# A minibinder against a carboxymuconolactone decarboxylase-like protein

The starting design was a helical minibinder of 65 residues, lying across a mostly helical face of a carboxymuconolactone decarboxylase-like domain-containing protein from Alteromonadales. Every structure here, and every gain, loss or tie, is a computed estimate rather than a measurement.

Target sequence: MTNFDYHTPETASDVAASILSNIQDNVGFIPNIFALVAESECALQGLVALNSAFNASSFSAQEQQIILLATSTTNECVYCVAGHTAFSQNLDISNKIIKDMRDQQPTEIESFNVLANTVRQLIQGKGRVSSELIKHFFNAGFSKAQFLELVMGICVKTFTNYVSNSLSVELDDAFKPYTWQRPSDTRQQVA

Starting binder: VKFDNEADENLYRKLRENPDTKLYKKQYQKFLDEHGISEDDPKAVDKLFEHLQATGALQYFFLFQ

The two are predicted to dock like this:
């Protein structure tokens, strides 16, 4: 079994340690995904930079969580679905909406359905989507800039989805109540 | 609060629109306590945002919104 280290400010390179210390100071803990990515200073810097850019996008905080949660369910990342479930509850997104997103089902807020479906279609199509999908995105009131910001959100969350899926990142204690079973595991009759 | 760019304006708007969320509440209360600022201070959110700008902490504060 190949083990990757969960770094701390004491074990990481100077630049990565500074980033981890800033996360600790502003978040209150270092999520395992960042601790593990810190093996590469460049990967950690890039992740934080791209994540910061998406957080500063023109979407609301709630819309951003819908995009990130939809990305994580589509890529079947257990860690990231759990994390974004926790963050969605902390933004007072209703439990009904969160359940609908985790189950990849329609919810009562139509603009959230448009965001989630746009995300799913982009991922499943490997970036190829119909002009009809793009028209529906604009008809829901989203802008051209927001389409590009949504693509950025897919990319930053896919980064962490891939790291967690490939390396089996452990759930932080804060995320453990929100564990999620991959639909593909359910369909395969996992013993 | 003055904004040099759209990104900072967007982050400020999110903070203004979500000041009581559990996501920020611990860090927000810590800031208020450390600086002796009342929760009822109508400029409390502005003071937090200006602090985050001045310290370069914006990218980390919003990391898990």
């Amino acid at each position: 079994m190949t083990n990757f280290d969960y770094h701390t400010p004491e074990t990481a390179s100077d630049v990565a340690a500074s980033i981890l210390s800033n996360i600790q100071d502003n978040v209150g803990f270092i999520p395992n995904i960042f601790a593990l990515v810190a093996e590469s200073e460049c990967a950690l810097q890039g992740l934080v930079a791209l994540n910061s850019a998406f957080n500063a996008s023109s979407f609301s905080a709630q819309e951003q969580q819908i995009i990130l949660l939809a990305t994580s369910t589509t890529n079947e990342c257990v860690y990231c679905v759990a994390g974004h479930t926790a963050f969605s509850q902390n933004l007072d997104i209703s439990n009904k909406i969160i359940k609908d997103m985790r189950d990849q089902q329609p919810t009562e807020i139509e603009s959230f359905n448009v965001l989630a479906n746009t995300v799913r279609q982009l991922i499943q199509g490997k970036g190829r989507v119909s002009s009809e999908l793009i028209k529906h995105f604009f008809n829901a009131g989203f802008s051209k800039a927001q389409f590009l910001e949504l693509v950025m959100g897919i990319c930053v969350k896919t980064f962490t989805n891939y790291v967690s899926n490939s390396l089996s990142v452990e759930l932080d204690d804060a995320f453990k109540p929100y564990t999620w079973q991959r639909p593909s595991d359910t369909r395969q009759q996992v013993a | 609060v003055k904004f040099d760019n759209e990104a900072d304006e967007n982050l400020y708007r999110k903070l203004r629109e979500n000041p009581d969320t559990k996501l920020y509440k611990k860090q927000y209360q810590k800031f208020l306590d450390e600086h002796g600022i009342s929760e009822d201070d109508p400029k409390a959110v502005d003071k937090l945002f200006e602090h985050l700008q001045a310290t370069g902490a914006l990218q980390y504060f919003f990391l898990f919104q």

The binder's first helix ran along target residues 55 to 64, with Asn10, Lys14 and Asn18 donating or accepting hydrogen bonds. The following loop paired its backbone with target Asn90, and Gln27 in the second helix reached the backbone of target Asn26 and Val27. From the fourth helix, Tyr60, Leu63 and Phe64 settled against a largely nonpolar patch that included target Ile23, Val27, Phe34 and Phe87.

## The loops and the first helix

Round 1 changed phenylalanine 3 to leucine, aspartate 20 to glycine and leucine 48 to methionine, and predicted affinity rose. None of these positions, two in loops and one in the third helix, touched the target consistently before or after. Binder Leu63 picked up contact with target Val48 and lost a backbone hydrogen bond to target Asn51, but the contacts do not really explain the gain. All three mutations were carried forward.

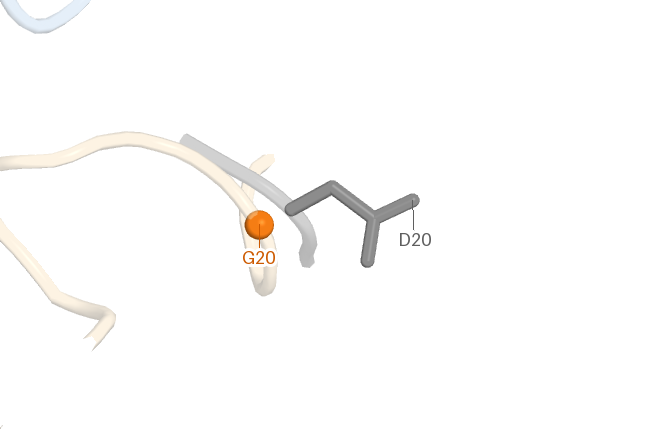
Aspartate 20 to glycine, with the old side chain gray and the new orange; target residues, blue in the close-ups, are too distant to appear here. The close-ups each come from a single predicted structure, whose polar contacts are dashed; only those that persist from model to model count as bonds in the text.

In round 2, leucine 23 to glutamine and phenylalanine 62 to glutamate gave a design predicted to bind far worse. Loop residue Leu23 had rested against target Asn90, which glutamine only grazed. In the fourth helix, Glu62 kept the backbone hydrogen bond to target Asn55 but lost the packing that the ring had supplied. Either loss of nonpolar contact could have been responsible, and neither mutation was kept.

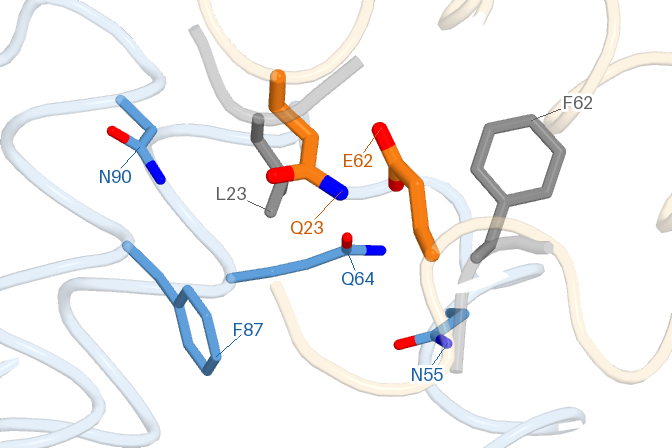
Leucine 23 to glutamine and phenylalanine 62 to glutamate, with target Asn55, Gln64, Phe87 and Asn90.

Round 3 combined alanine 7 to proline, asparagine 10 to valine and leucine 23 to phenylalanine. Predicted affinity fell sharply. Valine lay against target Ala56 but could not replace the hydrogen bond from Asn10 to that residue's backbone, and binder Arg13 let go of target Ser58. Phe23, despite its size, made only glancing contacts. Proline, which lacks a backbone NH, may also have disturbed the first helix.

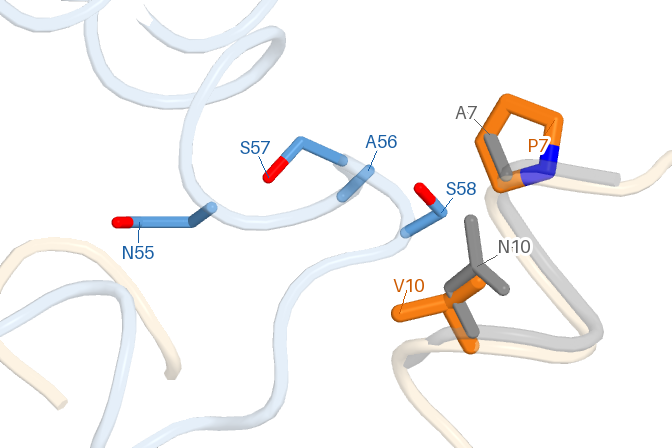
Asparagine 10 to valine and alanine 7 to proline, near target Asn55, Ala56, Ser57 and Ser58.

## The C-terminal tip

With phenylalanine 64 to methionine and glutamine 65 to tryptophan, the design of round 4 was predicted to bind better. Methionine kept target Val27 and Phe87 but gave up Phe29, Pro31 and Phe175. Trp65 leaned on target Leu91 and hydrogen-bonded through its backbone to target Gln64 and Gln65, while binder Lys14 gained bonds to the backbone of target Ser57 and Phe59. A flexible methionine may have let the tip settle differently, though the mutations were not separated. This became the best design so far.

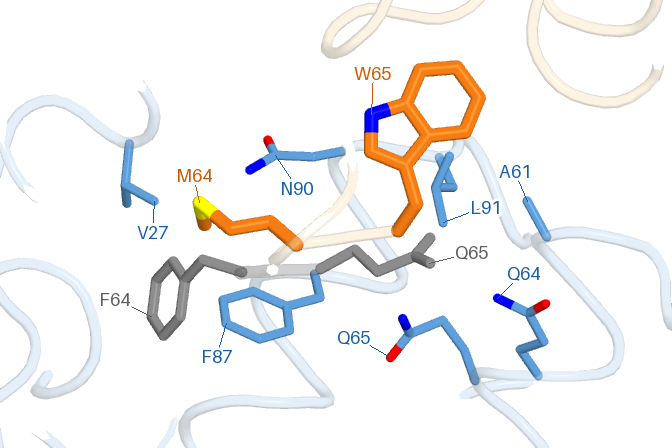
Phenylalanine 64 to methionine and glutamine 65 to tryptophan, among target residues including Val27, Gln64, Gln65, Phe87 and Leu91.

Round 5 made proline 19 to valine and tryptophan 65 to glutamine, and predicted affinity rose again. Loop position 19 had no lasting target contact in either form. The restored Gln65 hydrogen-bonded to target Asn55 and Gln64, a natural pairing of amides. Binder Asn18 now met target Leu91, and the backbone of binder Gln59 bonded to target Ser52, although Lys14 lost its newly acquired bonds. Both mutations were retained, so the tryptophan had evidently been dispensable.

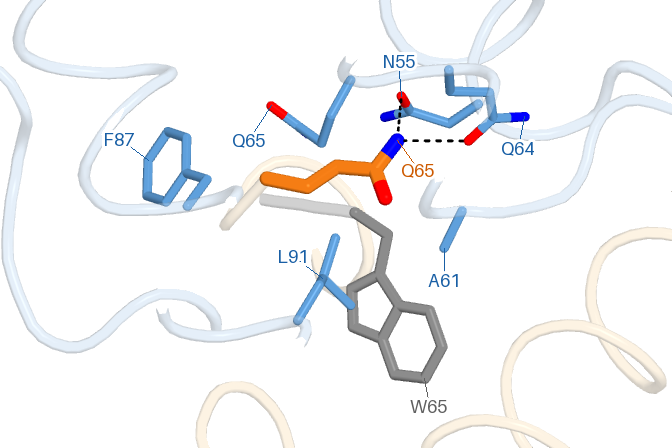
Tryptophan 65 to glutamine, with target Asn55, Ala61, Gln64, Gln65, Phe87 and Leu91.

## The first, second and fourth helices

Leucine 11 to threonine and glutamine 27 to aspartate came together in round 6, and the result was predicted to bind worse than the best design so far. Threonine scarcely reached target Ala56, which leucine had covered. Aspartate lost the hydrogen bond to the backbone of target Asn26, being shorter than glutamine and unable to donate one from its side chain. The pair was dropped.

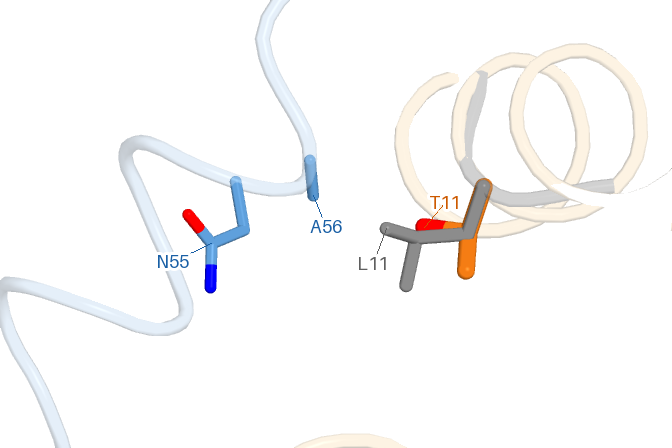
Leucine 11 to threonine, beside target Asn55 and Ala56.

Round 7 tried lysine 22 to threonine, alanine 57 to serine and methionine 64 to tyrosine; predicted affinity was essentially unchanged. Thr22 preserved the backbone pairing with target Asn90 but lost the salt bridge to target Asp92, and position 57 stayed marginal. Where Met64 now touched only target Val27, tyrosine also reached Pro31, Phe34, Phe87 and Phe175. Gains and losses may have cancelled, and nothing was carried forward.

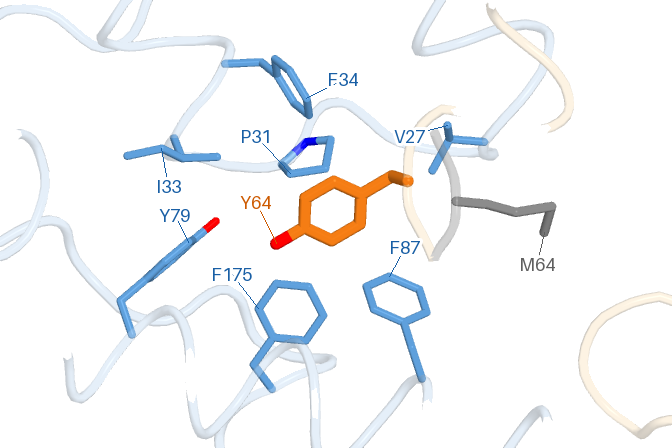
Methionine 64 to tyrosine, among target Val27, Pro31, Ile33, Phe34, Tyr79, Phe87 and Phe175.

Round 8 introduced asparagine 18 to serine and methionine 64 to lysine, and predicted affinity fell steeply. Neither new side chain held on to the target. Serine was presumably too short to replace the bond from Asn18 to target Gln62 or its contact with Leu91, and a charged lysine is a poor partner for the nonpolar surface around target Val27.

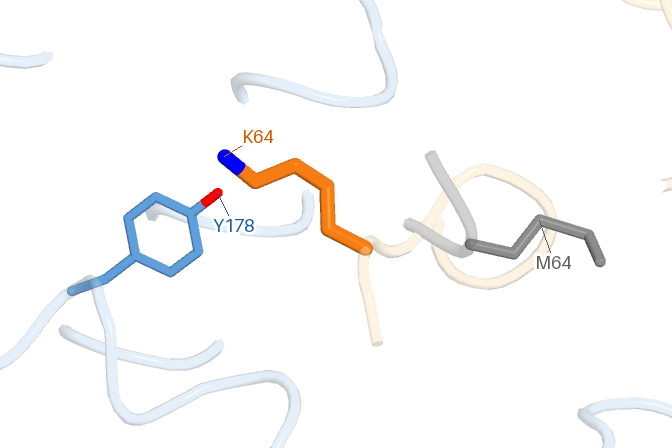
Methionine 64 to lysine, with the old binder laid onto the new pose and target Tyr178 drawn.

The design of round 9, carrying lysine 14 to glutamine and asparagine 18 to leucine, was predicted to bind worse. Gln14 still bonded to the backbone of target Asn55 but no longer reached target Gln64 or Ala61. Leu18 touched Ala61 at the cost of the hydrogen bond to target Gln62, and binder Thr21 came away from target Leu91 and Asp92. Nonpolar contact apparently did not compensate for the missing polar bonds.

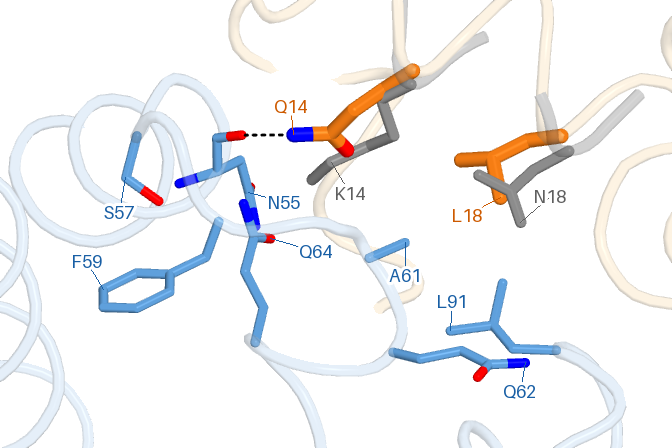
Lysine 14 to glutamine and asparagine 18 to leucine, with target residues including Asn55, Ala61, Gln62, Gln64 and Leu91.

In round 10, after lysine 22 to leucine, glutamine 59 to valine and leucine 63 to arginine, predicted affinity fell. Leu63 had nestled among target Ile23, Phe34, Val48 and Asn51; arginine left that pocket for target Val27 and Phe87, plausibly because burying its charge was costly. Val59 lost the backbone bond to target Ser52. Leu22 lost the salt bridge to target Asp92, although round 7 had absorbed that loss, so the vacated pocket was the likelier cause.

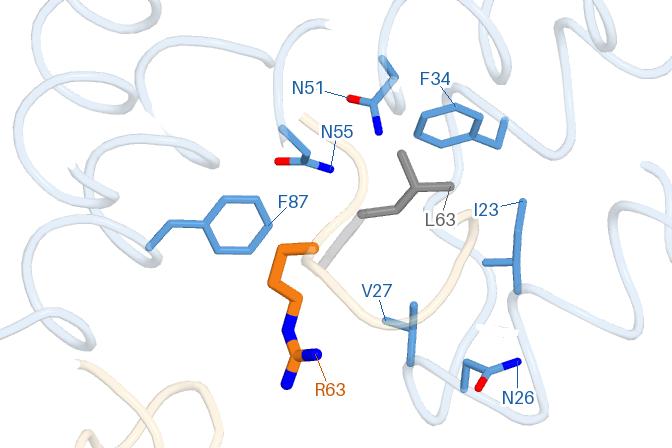
Leucine 63 to arginine, with target Ile23, Asn26, Val27, Phe34, Asn51, Asn55 and Phe87.

## The polar rim and the end of the chain

Round 11 brought asparagine 10 to threonine, asparagine 18 to glutamate and glutamine 65 to serine. This design was predicted to bind much worse. Thr10 lost the bond to the backbone of target Ala56, Glu18 the bond to target Gln62, and Ser65 the bond to target Gln64, though it kept target Asn55. Binder Arg13 and Lys14 also lost bonds to the target backbone. All three replacements were polar, which suggests that length and geometry mattered as well.

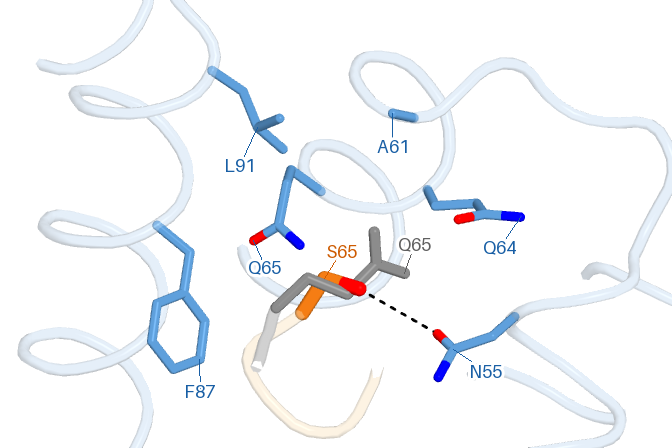
Glutamine 65 to serine, near target Asn55, Ala61, Gln64, Gln65, Phe87 and Leu91.

For round 12 the mutations were threonine 21 to lysine, glutamine 27 to phenylalanine and phenylalanine 61 to threonine, and predicted affinity fell a long way. Lys21 gained a salt bridge to target Asp92, but Phe27 could only lie against target Asn26, without the hydrogen bond, and binder Lys14 lost target Gln64. Position 61 hardly met the target in either form, so any cost there may have arisen within the binder.

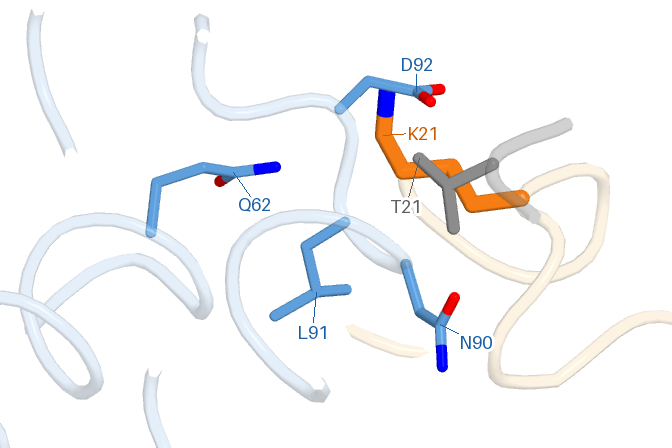
Threonine 21 to lysine, with target Gln62, Asn90, Leu91 and Asp92.

Lysine 14 to leucine, threonine 21 to valine and methionine 64 to arginine made up round 13, whose design was predicted to bind far worse. Leu14 kept contact with target Ala61 but could not hydrogen-bond to target Asn55 or Gln64. Val21 held target Leu91 and lost Asp92. Arg64 did reach target Val27 and Phe87, yet, like the lysine of round 8, it brought a charge to a nonpolar patch.

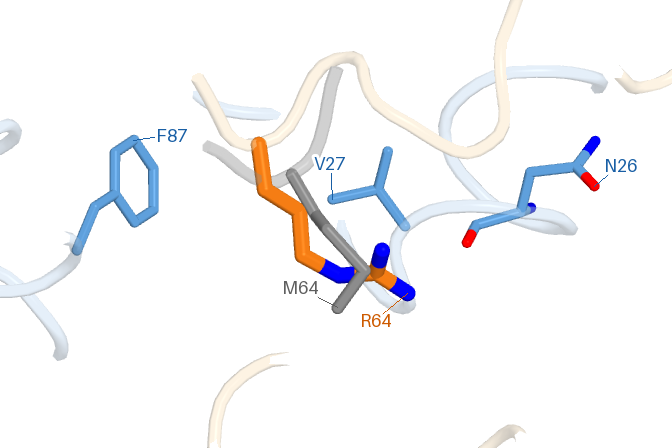
Methionine 64 to arginine, beside target Asn26, Val27 and Phe87.

Round 14 paired lysine 14 to arginine with glutamine 65 to isoleucine, and predicted affinity held about level. Arginine, another long cationic donor, reproduced the lysine's contacts with target Asn55, Ala61 and Gln64. Ile65 abandoned the glutamine's polar partners for a pocket lined by target Pro31, Ile33, Tyr79, His84, Phe87 and Phe175, while binder Met64 lost target Val27. The tip seemed to have traded one arrangement for a comparable one, and the best design so far stood.

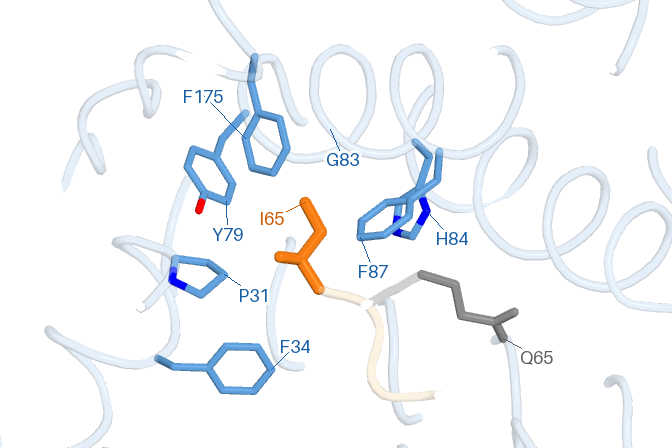
Glutamine 65 to isoleucine, with the old binder laid onto the new pose and target residues including Pro31, Tyr79, His84, Phe87 and Phe175.

Round 15 changed asparagine 18 to aspartate and phenylalanine 61 to methionine. Predicted affinity fell markedly. Aspartate has nearly the shape of asparagine, but with a charge in place of the amide donor it lost target Gln62 and only brushed Leu91. Met61 stayed at the fringe of target Asn26, so the contacts pointed to position 18, although round 12 had also removed Phe61 and fared badly.

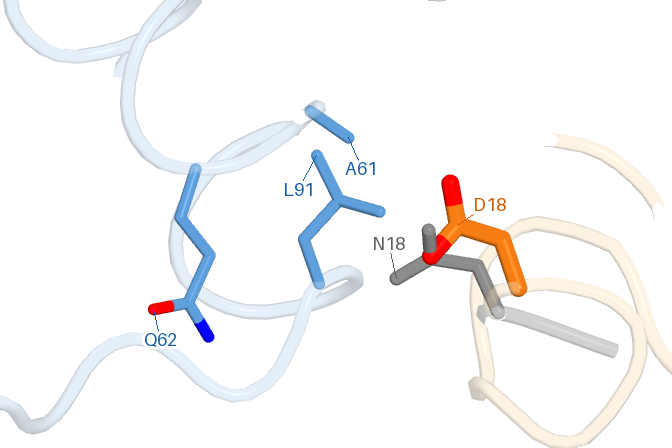
Asparagine 18 to aspartate, with target Ala61, Gln62 and Leu91.

## The interface as a whole

The best design overall came from round 5. It differed from the start by Leu3, Val19, Gly20, Met48 and Met64, of which only the last consistently touched the target. Its interface was confidently modelled, and it was predicted to bind far better than the starting design.

Final binder: VKLDNEADENLYRKLRENVGTKLYKKQYQKFLDEHGISEDDPKAVDKMFEHLQATGALQYFFLMQ

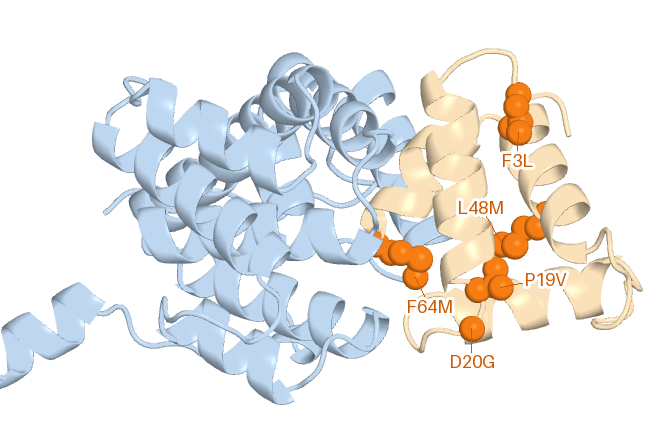
The final complex, target pale blue and binder pale orange, with side chains that differ from the start as orange spheres.

Since mutations always came in groups, the preferences are inferences. Along the target's polar stretch, the predictions favored precisely placed hydrogen bonds from the binder: Asn10 to the backbone of target Ala56, lysine or arginine at 14 to target Asn55 and Gln64, and Asn18 to target Gln62. They also favored binder Gln27 against target Asn26, and leucines at binder positions 11 and 23 against target Ala56 and Asn90. Binder position 22 tolerated threonine, which kept the backbone pairing.

On the nonpolar patch, the predictions favored binder Leu63 and an uncharged, bulky residue such as methionine or tyrosine at 64, with phenylalanines retained at 61 and 62. Position 65 accommodated either a hydrogen-bonding glutamine or a buried isoleucine. They disfavored charges at binder positions 62 to 64, and replacing the donors at 10, 14, 18 and 27 with nonpolar, acidic or shorter side chains.